A proline sits within a helix of the phage head-tail connector protein from Bacillaceae, with exposed valine and leucine side chains beside it and acidic residues on either side. This patch was the target for a 116-residue nanobody. Every structure and binding effect described here came from a model, and none is an experimental finding.

Target sequence: MALVEDVATIGQIDKLKYAEYLSVMVPLLLEFAEDKCNNKFDGVDENGNLEPPTGVKVFIAESIKHNLSAQGITSRSMGSVSYSYDTDLPEKIVKHLKPYKKLRW

Starting nanobody: EVQLQASGGGLVQAGGSLRLSCAASRSVSRFSMTGWYRQAPGKQRELVASIYKNGITDYPDSVKGRFAISRDNAENTVYLQMNSLKPEDTAVYYCNTLDRGYGVFWGQGTQVTVSS

A model of the two together, with the target as the first chain:
Amino acid sequence: MALVEDVATIGQIDKLKYAEYLSVMVPLLLEFAEDKCNNKFDGVDENGNLEPPTGVKVFIAESIKHNLSAQGITSRSMGSVSYSYDTDLPEKIVKHLKPYKKLRW
Amino acid sequence: EVQLQASGGGLVQAGGSLRLSCAASRSVSRFSMTGWYRQAPGKQRELVASIYKNGITDYPDSVKGRFAISRDNAENTVYLQMNSLKPEDTAVYYCNTLDRGYGVFWGQGTQVTVSS
């Protein structure tokens, strides 16, 4: 999964330990970023894989790291955990989206 | 609030094909992503196919070129076409949906068994 692997690499996130969490949270945070920016990140790489801008991938990676710390998620607790992206994010993370924001009409 | 029903599993010989179906109680065009996952005994559940709201699909290297996810918005159903099946594809297959407003929903699994 190209986008998930890119995000895991950028955030230095253990992709084996958090494989399912990443598979859920990366798409949710991508849509969050699109909504926050009033923008679409539907660009693709040469293989047709979803390739959002690097700053958006950094936002997703930092948001996942923040959420993992805040929720205390471990591999043993993953079987019964509800996934959520409604955590308020610190400005230092949200600022990565600033270059991609478009005006609303 | 989203109900998902996965079906289409069964026993197949190596090299064979199966098509799994995931019928949803809500429009599949609204989900941020719909995914197919599989879990073999004693292993983590792993994503094997995804389709995003915009129609872009993605696959891990282990199944790329053999599996294809598709979506039928009129039937509210997502499909997984599995070709060139191998014994290591034996697992319970689950579908899920990701909805920004309603969270993550999982279907019940369907067993796929690939004999050598």
């Amino acid at each position: 999964m190209a986008l998930v692997e890119d995000v895991a690499t950028i955030g230095q996130i253990d992709k084996l330990k958090y494989a399912e969490y990443l598979s859920v949270m990366v798409p949710l945070l991508l849509e969050f970023a699109e909504d926050k920016c009033n923008n679409k990140f539907d660009g693709v790489d040469e293989n047709g894989n979803l390739e959002p801008p690097t700053g958006v991938k950094v936002f997703i990676a930092e948001s996942i790291k923040h959420n993992l710390s805040a929720q205390g998620i471990t591999s043993r607790s993953m079987g019964s955990v509800s996934y959520s992206y409604d955590t308020d994010l610190p400005e230092k993370i949200v600022k990565h989206l600033k270059p991609y924001k478009k005006l609303r009409w | 609030e989203v109900q998902l029903q996965a079906s289409g599993g069964g026993l197949v010989q190596a090299g064979g094909s199966l098509r799994l179906s995931c019928a949803a109680s809500r429009s599949v065009s609204r989900f941020s992503m719909t995914g197919w996952y599989r879990q073999a005994p004693g292993k983590q559940r792993e994503l094997v196919a995804s389709i995003y709201k915009n129609g872009i699909t993605d696959y891990p290297d282990s199944v790329k070129g053999r599996f294809a996810i598709s979506r039928d918005n009129a039937e509210n159903t997502v499909y997984l076409q599995m070709n060139s099946l191998k014994p290591e594809d034996t697992a319970v297959y689950y579908c899920n949906t990701l909805d920004r407003g309603y969270g993550v929903f999982w279907g019940q699994g369907t067993q796929v068994t690939v004999s050598s």

Residues are numbered sequentially along each chain, not by an antibody scheme. In each round, a script mutated the best nanobody so far, called the template. Mutations came in pairs, so their individual effects can only be inferred.

## Round 1: D58P+Y59W

In the nanobody's CDR2, D58 lay against target M1 and hydrogen-bonded to the backbone of A2, while Y59 only grazed M1. The predicted effect of D58P+Y59W on binding was essentially nil, and the template stayed.

P58 kept the M1 contact and formed a backbone hydrogen bond with it, while W59 remained peripheral. The bond to A2 was apparently replaceable.

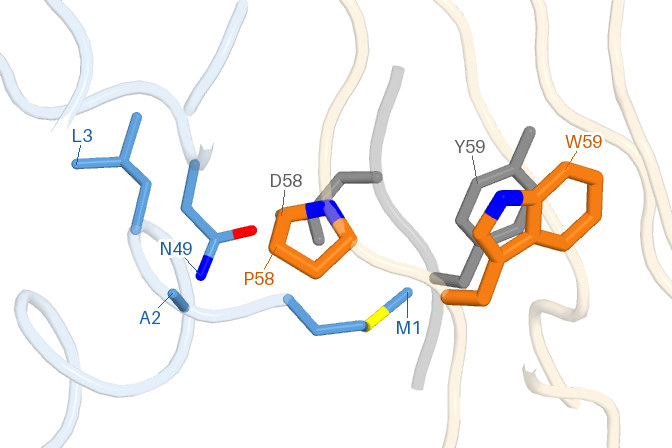
D58P+Y59W near target M1, A2, L3 and N49, with old side chains in gray, new ones in orange and target residues in blue. These views use one predicted model apiece and draw its polar contacts as dashes; the text follows the consensus of the predictions, so the two can differ.

## Round 2: D58V+R100Y

D58V came with a change to CDR3's R100, which touched target E31, D35 and Y85 and formed a salt bridge with D35. For this variant, predicted binding deteriorated sharply.

The model could not place the nanobody reliably. Tyrosine cannot supply the positive charge that suits this acidic patch, though valine may also have contributed.

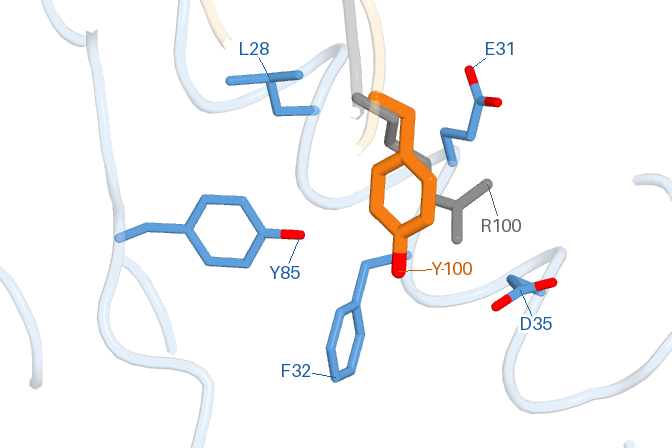
R100Y near target E31, F32, D35 and Y85.

## Round 3: N96W+R100K

CDR3's N96 only brushed target V24, while R100 paired with D35. N96W+R100K was predicted to be a major setback.

No dependable complex emerged. Lysine keeps the charge but lacks arginine's reach and flat, hydrogen-bonding tip. Alternatively, tryptophan may have been too large for position 96.

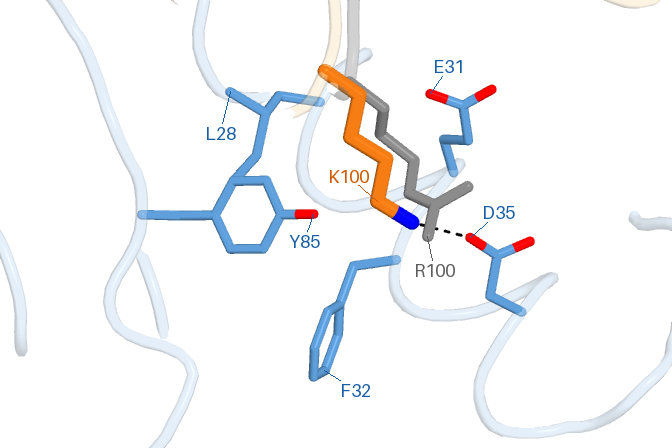
R100K near target E31, F32, D35 and Y85.

## Round 4: S32K+I56L

CDR1's S32 hydrogen-bonded to target E31, and CDR2's I56 rested against target V44 and L50. With S32K+I56L, the modelled complex weakened greatly.

Its geometry was uncertain. Lysine beside a glutamate sounds attractive, but a long side chain may not fit where serine did.

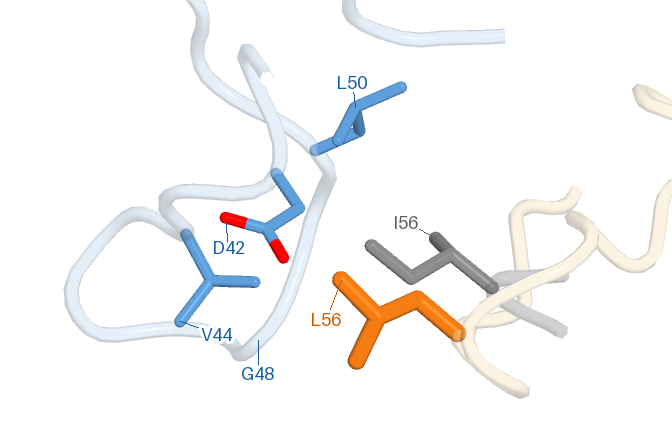
I56L near target D42, V44, G48 and L50.

## Round 5: S32V+L98K

Besides replacing the S32 hydroxyl, this pair changed CDR3's L98, which covered target V24, P27 and L28. When it was introduced into the template, predicted binding was severely weakened.

V32 touched target P27, L28 and E31 but could not hydrogen-bond. K98 reached V24 and L28, and the nanobody's R100 lost target Y85. Putting a charge against nonpolar residues while removing a polar partner from E31 was probably costly.

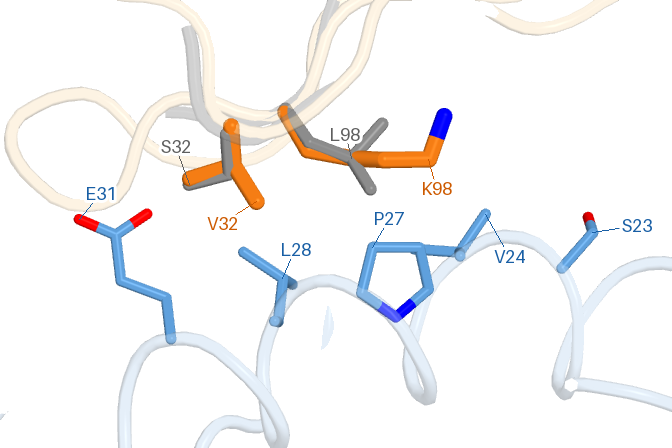
L98K+S32V near target V24, P27, L28 and E31.

## Round 6: Y52W+R100W

CDR2's Y52 sat against target P27 and L50, and R100 supplied the salt bridge to D35. The Y52W+R100W variant was predicted to bind less strongly.

W52 kept its neighbors and added target M1. W100 lay against target E31 and F32, without the D35 or Y85 contacts. Extra aromatic surface apparently did not make up for the lost interactions.

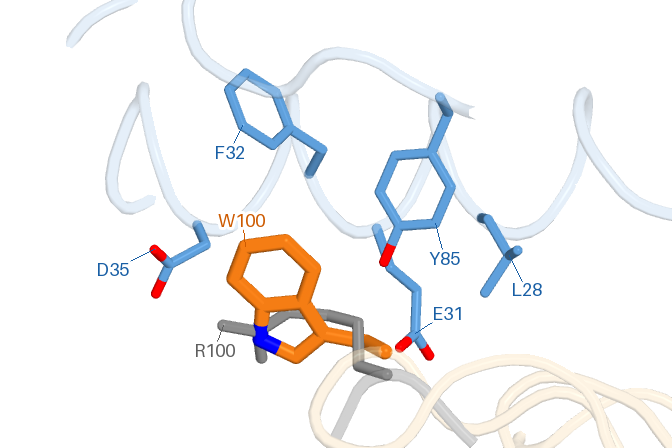
R100W near target E31, F32, D35 and Y85.

## Round 7: S50V+Y59E

The nanobody's S50 and Y59, both in CDR2, made only glancing contact with target M1. The computed effect of S50V+Y59E on binding was unfavorable.

V50 settled against M1 and E59 stayed marginal, while the nanobody's R100 lost target Y85. The local contacts do not explain the decline.

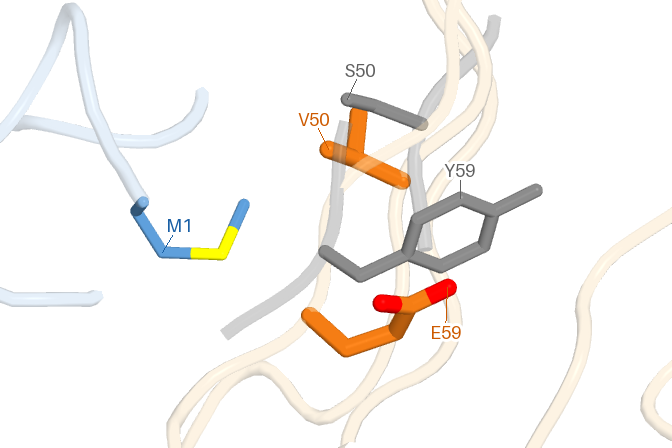
S50V+Y59E near target M1.

## Round 8: M33Y+R100P

CDR1's M33 rested on target P27, and R100 reached D35 and Y85. For M33Y+R100P, predicted binding to the target deteriorated greatly.

The model found no convincing arrangement. Proline removes the charge and constrains the CDR3 backbone, and tyrosine may have crowded target P27.

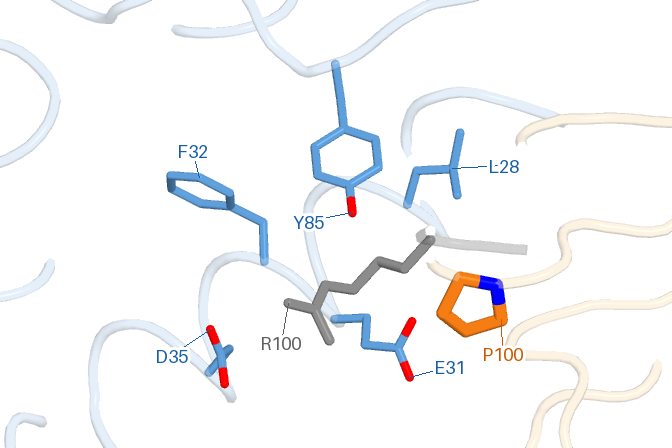
R100P near target E31, D35 and Y85, with the variant laid onto the earlier design's pose.

## Round 9: S50V+Y52R

The nanobody's S50 skimmed target M1, while Y52 contacted target P27 and L50. S50V+Y52R was computed to be a large setback.

The nanobody's placement became unreliable. S50V had appeared in the milder loss of round 7, which casts suspicion on swapping a ring for a charged group between nonpolar neighbors.

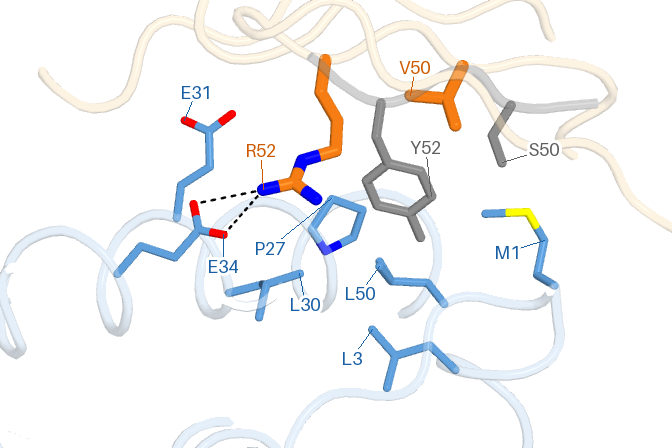
Y52R+S50V near target M1, P27, L30 and L50.

## Round 10: Y52W+I56S

The nanobody's Y52 and I56 shared target L50, with Y52 also touching P27 and I56 touching V44. Owing to Y52W+I56S, the predicted complex weakened.

W52 retained its contacts, but S56 hardly reached the target's loop. The salt bridge from nanobody K53 to target E31 also disappeared. Serine was probably too small and polar to cover L50, although tryptophan cannot be cleared.

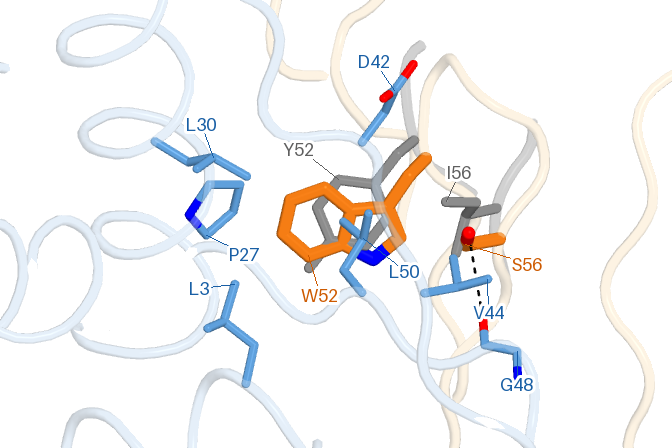
Y52W+I56S near target P27, V44, G48 and L50.

## Round 11: D58K+R100D

This pair reversed the charges of D58, beside target M1 and A2, and R100, opposite target D35. Introducing it into the template greatly weakened predicted binding.

No trustworthy structure resulted. Aspartate at position 100 would face target E31 and D35, plausibly turning attraction into repulsion.

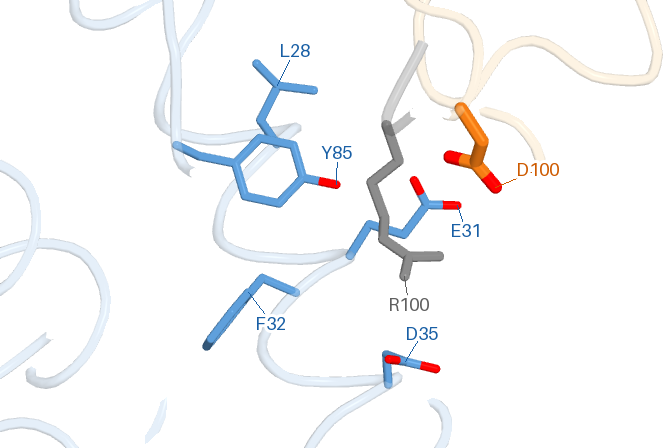
R100D near target E31, D35 and Y85, with the variant laid onto the earlier design's pose.

## Round 12: D58S+L98V

Both mutations shortened side chains: D58 at the target's N-terminus, and L98 over target V24, P27 and L28. The D58S+L98V variant was predicted to bind more strongly, and it became the template.

S58 kept M1 but lost the bond to A2, and V98 kept V24 and L28 but released P27. Elsewhere, S32 gained target P27, Y52 gained L30 and R100 gained L28. A smaller nonpolar residue at 98 may have let the surrounding loops settle onto the helix, though D58S could share the credit.

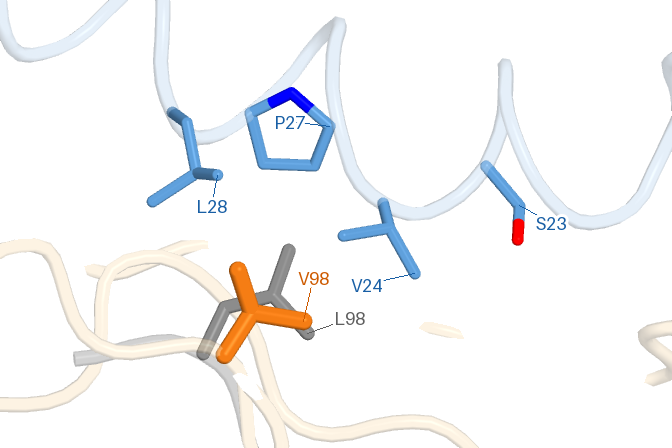
L98V near target V24, P27 and L28.

## Round 13: S58D+N96Y

The template's S58 touched target M1, and N96 lay just within reach of V24. The predicted effect of S58D+N96Y on binding was unfavorable.

D58 hydrogen-bonded to the backbones of target A2 and L3 and touched N49, while Y96 only grazed S23. Framework residue W106 lost target E20. More bonding at one edge may have come at the other's expense.

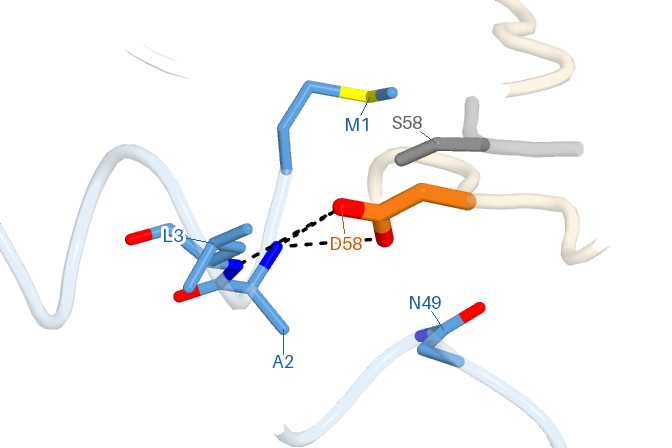
S58D near target M1, A2, L3 and N49.

## Round 14: S32W+V104R

The nanobody's S32 now touched target P27 and L28 while bonding to E31, and CDR3's V104 contacted target V24 and Y83. For S32W+V104R, expected binding deteriorated steeply.

The model gave no reliable docking. Tryptophan probably overfilled a small space, and arginine brought charge to a nonpolar contact.

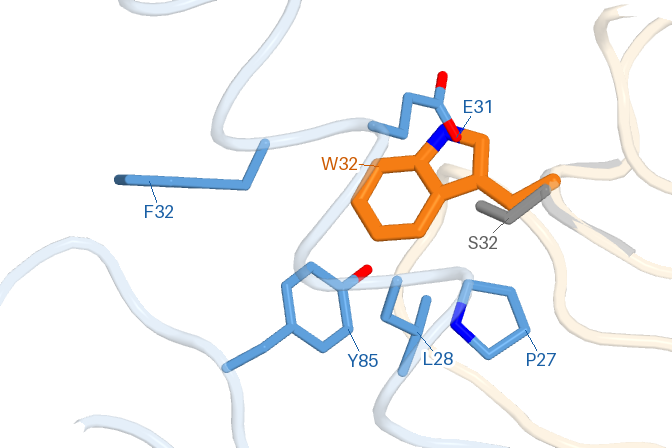
S32W near target P27, L28 and E31, with the variant laid onto the earlier design's pose.

## Round 15: K53W+R100Y

The nanobody's K53 and R100 formed salt bridges with target E31 and D35, respectively. K53W+R100Y was predicted to be a severe setback.

The binding mode was unresolved. Both positive charges facing the acidic stretch were gone, but R100Y had also accompanied a large loss in round 2, so this says little about rings at position 53.

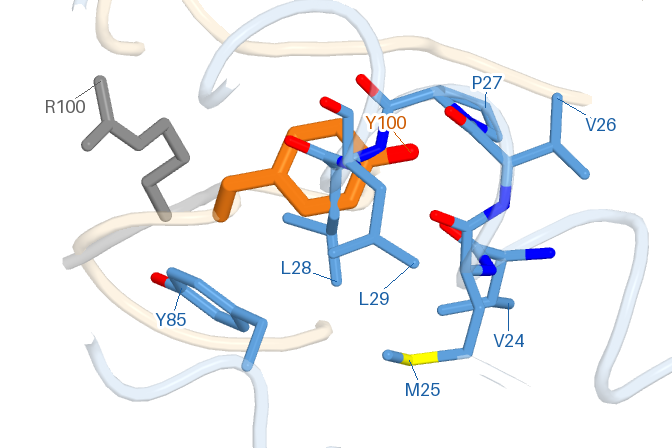
R100Y with target V24, P27, L28 and Y85, the variant laid onto the earlier design's pose.

## Round 16: V98L+D99Y

In CDR3, V98 contacted target V24 and L28, and D99 lightly touched L28. With V98L+D99Y, the modelled complex weakened substantially.

L98 regained target P27, while Y99 made no lasting contact. S32 and Y52 lost their round 12 gains, and K53 lost its salt bridge. This fits the idea that leucine displaces its neighbors, but the starting design tolerated leucine, so D99Y may have disturbed the loop.

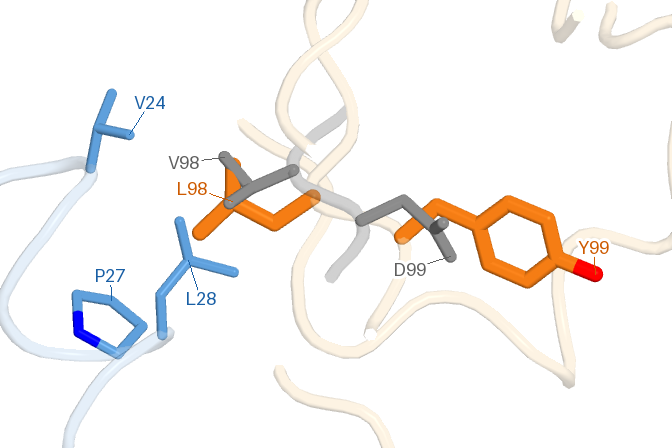
V98L+D99Y near target V24, P27 and L28.

## Round 17: S32E+D99T

The nanobody's S32 was bonded to target E31, and D99 sat at the fringe of L28. When S32E+D99T entered the template, predicted binding was much weakened.

The complex could not be modelled with confidence. Glutamate would put extra bulk and a like charge beside target E31, and losing D99 may have mattered too.

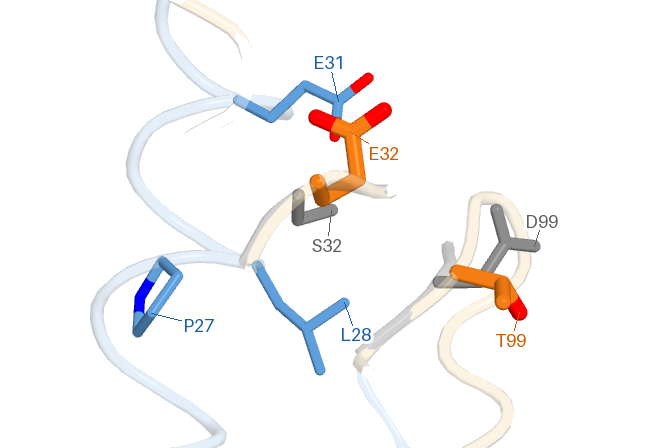
S32E+D99T near target P27, L28 and E31, with the variant laid onto the earlier design's pose.

## Round 18: Y52R+N96H

The nanobody's Y52 lay among target P27, L30 and L50, while N96 had little contact beyond brushing V24. The Y52R+N96H variant was predicted to bind far less strongly.

As in round 9, no credible placement emerged. Seeing this with two different partner mutations strengthens the case that arginine suits this nonpolar spot poorly.

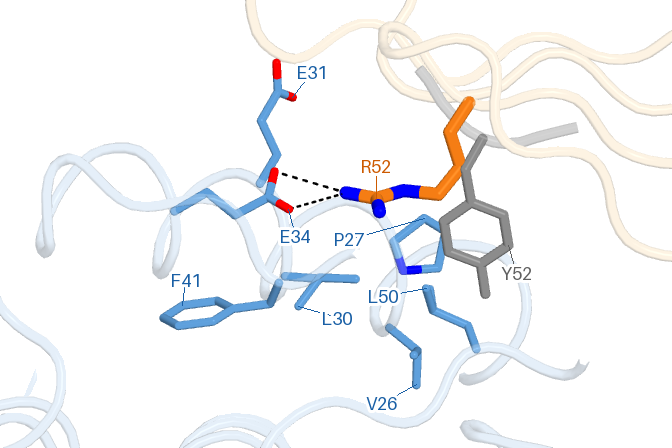
Y52R near target P27, L30, E34 and L50.

## Round 19: K53Y+I56F

In CDR2, K53 formed a salt bridge with target E31, and I56 leaned on target L50. The predicted effect of K53Y+I56F on binding was favorable, and both mutations were kept.

Y53 lay along target L30, E31 and E34, hydrogen-bonding to E34 and the backbone of E31. F56 covered target N49 and L50. The rings probably buried more surface, with the tyrosine hydroxyl satisfying polar neighbors, though their contributions cannot be separated.

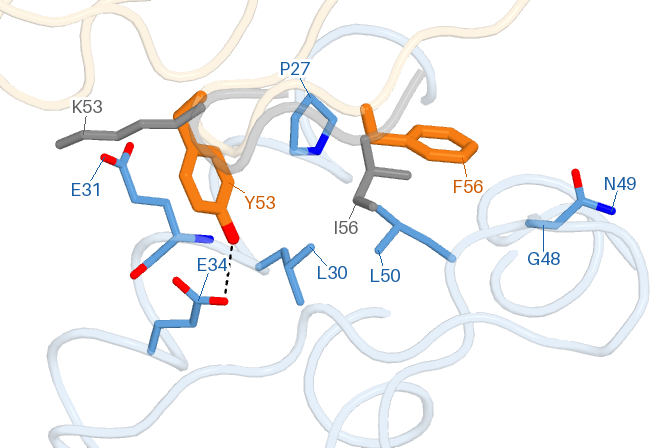
K53Y+I56F near target L30, E31, E34, N49 and L50.

## What this target wants

The best design carried K53Y+I56F+D58S+L98V. Its interface was modelled with confidence, and its predicted binding was far better than the starting nanobody's.

Best design: EVQLQASGGGLVQAGGSLRLSCAASRSVSRFSMTGWYRQAPGKQRELVASIYYNGFTSYPDSVKGRFAISRDNAENTVYLQMNSLKPEDTAVYYCNTVDRGYGVFWGQGTQVTVSS

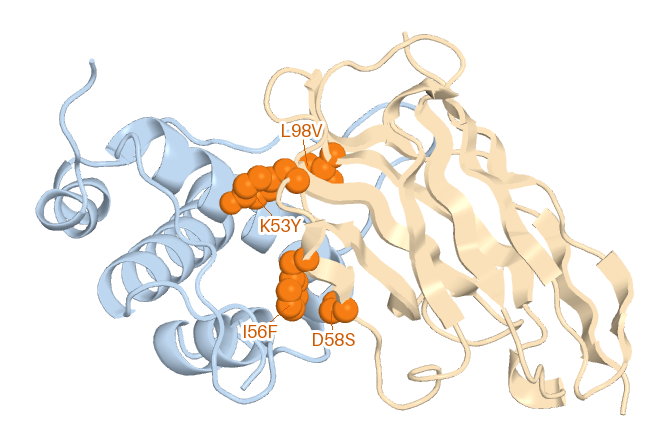
The final complex, with the target pale blue, the nanobody pale orange and side chains that differ from the start as orange spheres.

The predictions favor close-fitting, uncharged side chains over the target's V24, P27, L28 and L50. The nanobody supplied M33 and Y52 against P27, compact valines at 98 and 104 against V24, and F56 over L50. Serine at 58 accompanied a gain, but extra hydrogen bonds to the target's N-terminus brought no evident benefit.

Along the acidic stretch, the predictions favor arginine at 100 opposite target D35, a small serine at 32 bonding to E31, and tyrosine at 53 reaching E34. In the best design, nanobody R30 also formed a salt bridge with E31. The framework held the other end, with Y37 bonding to target S23 and R45 and W106 meeting E20.

Every variant that replaced the nanobody's S32, Y52, N96, D99 or R100 was predicted to bind less well, although each carried a second mutation. The models argue most consistently against removing R100, enlarging S32 or placing charges against the target's nonpolar patch.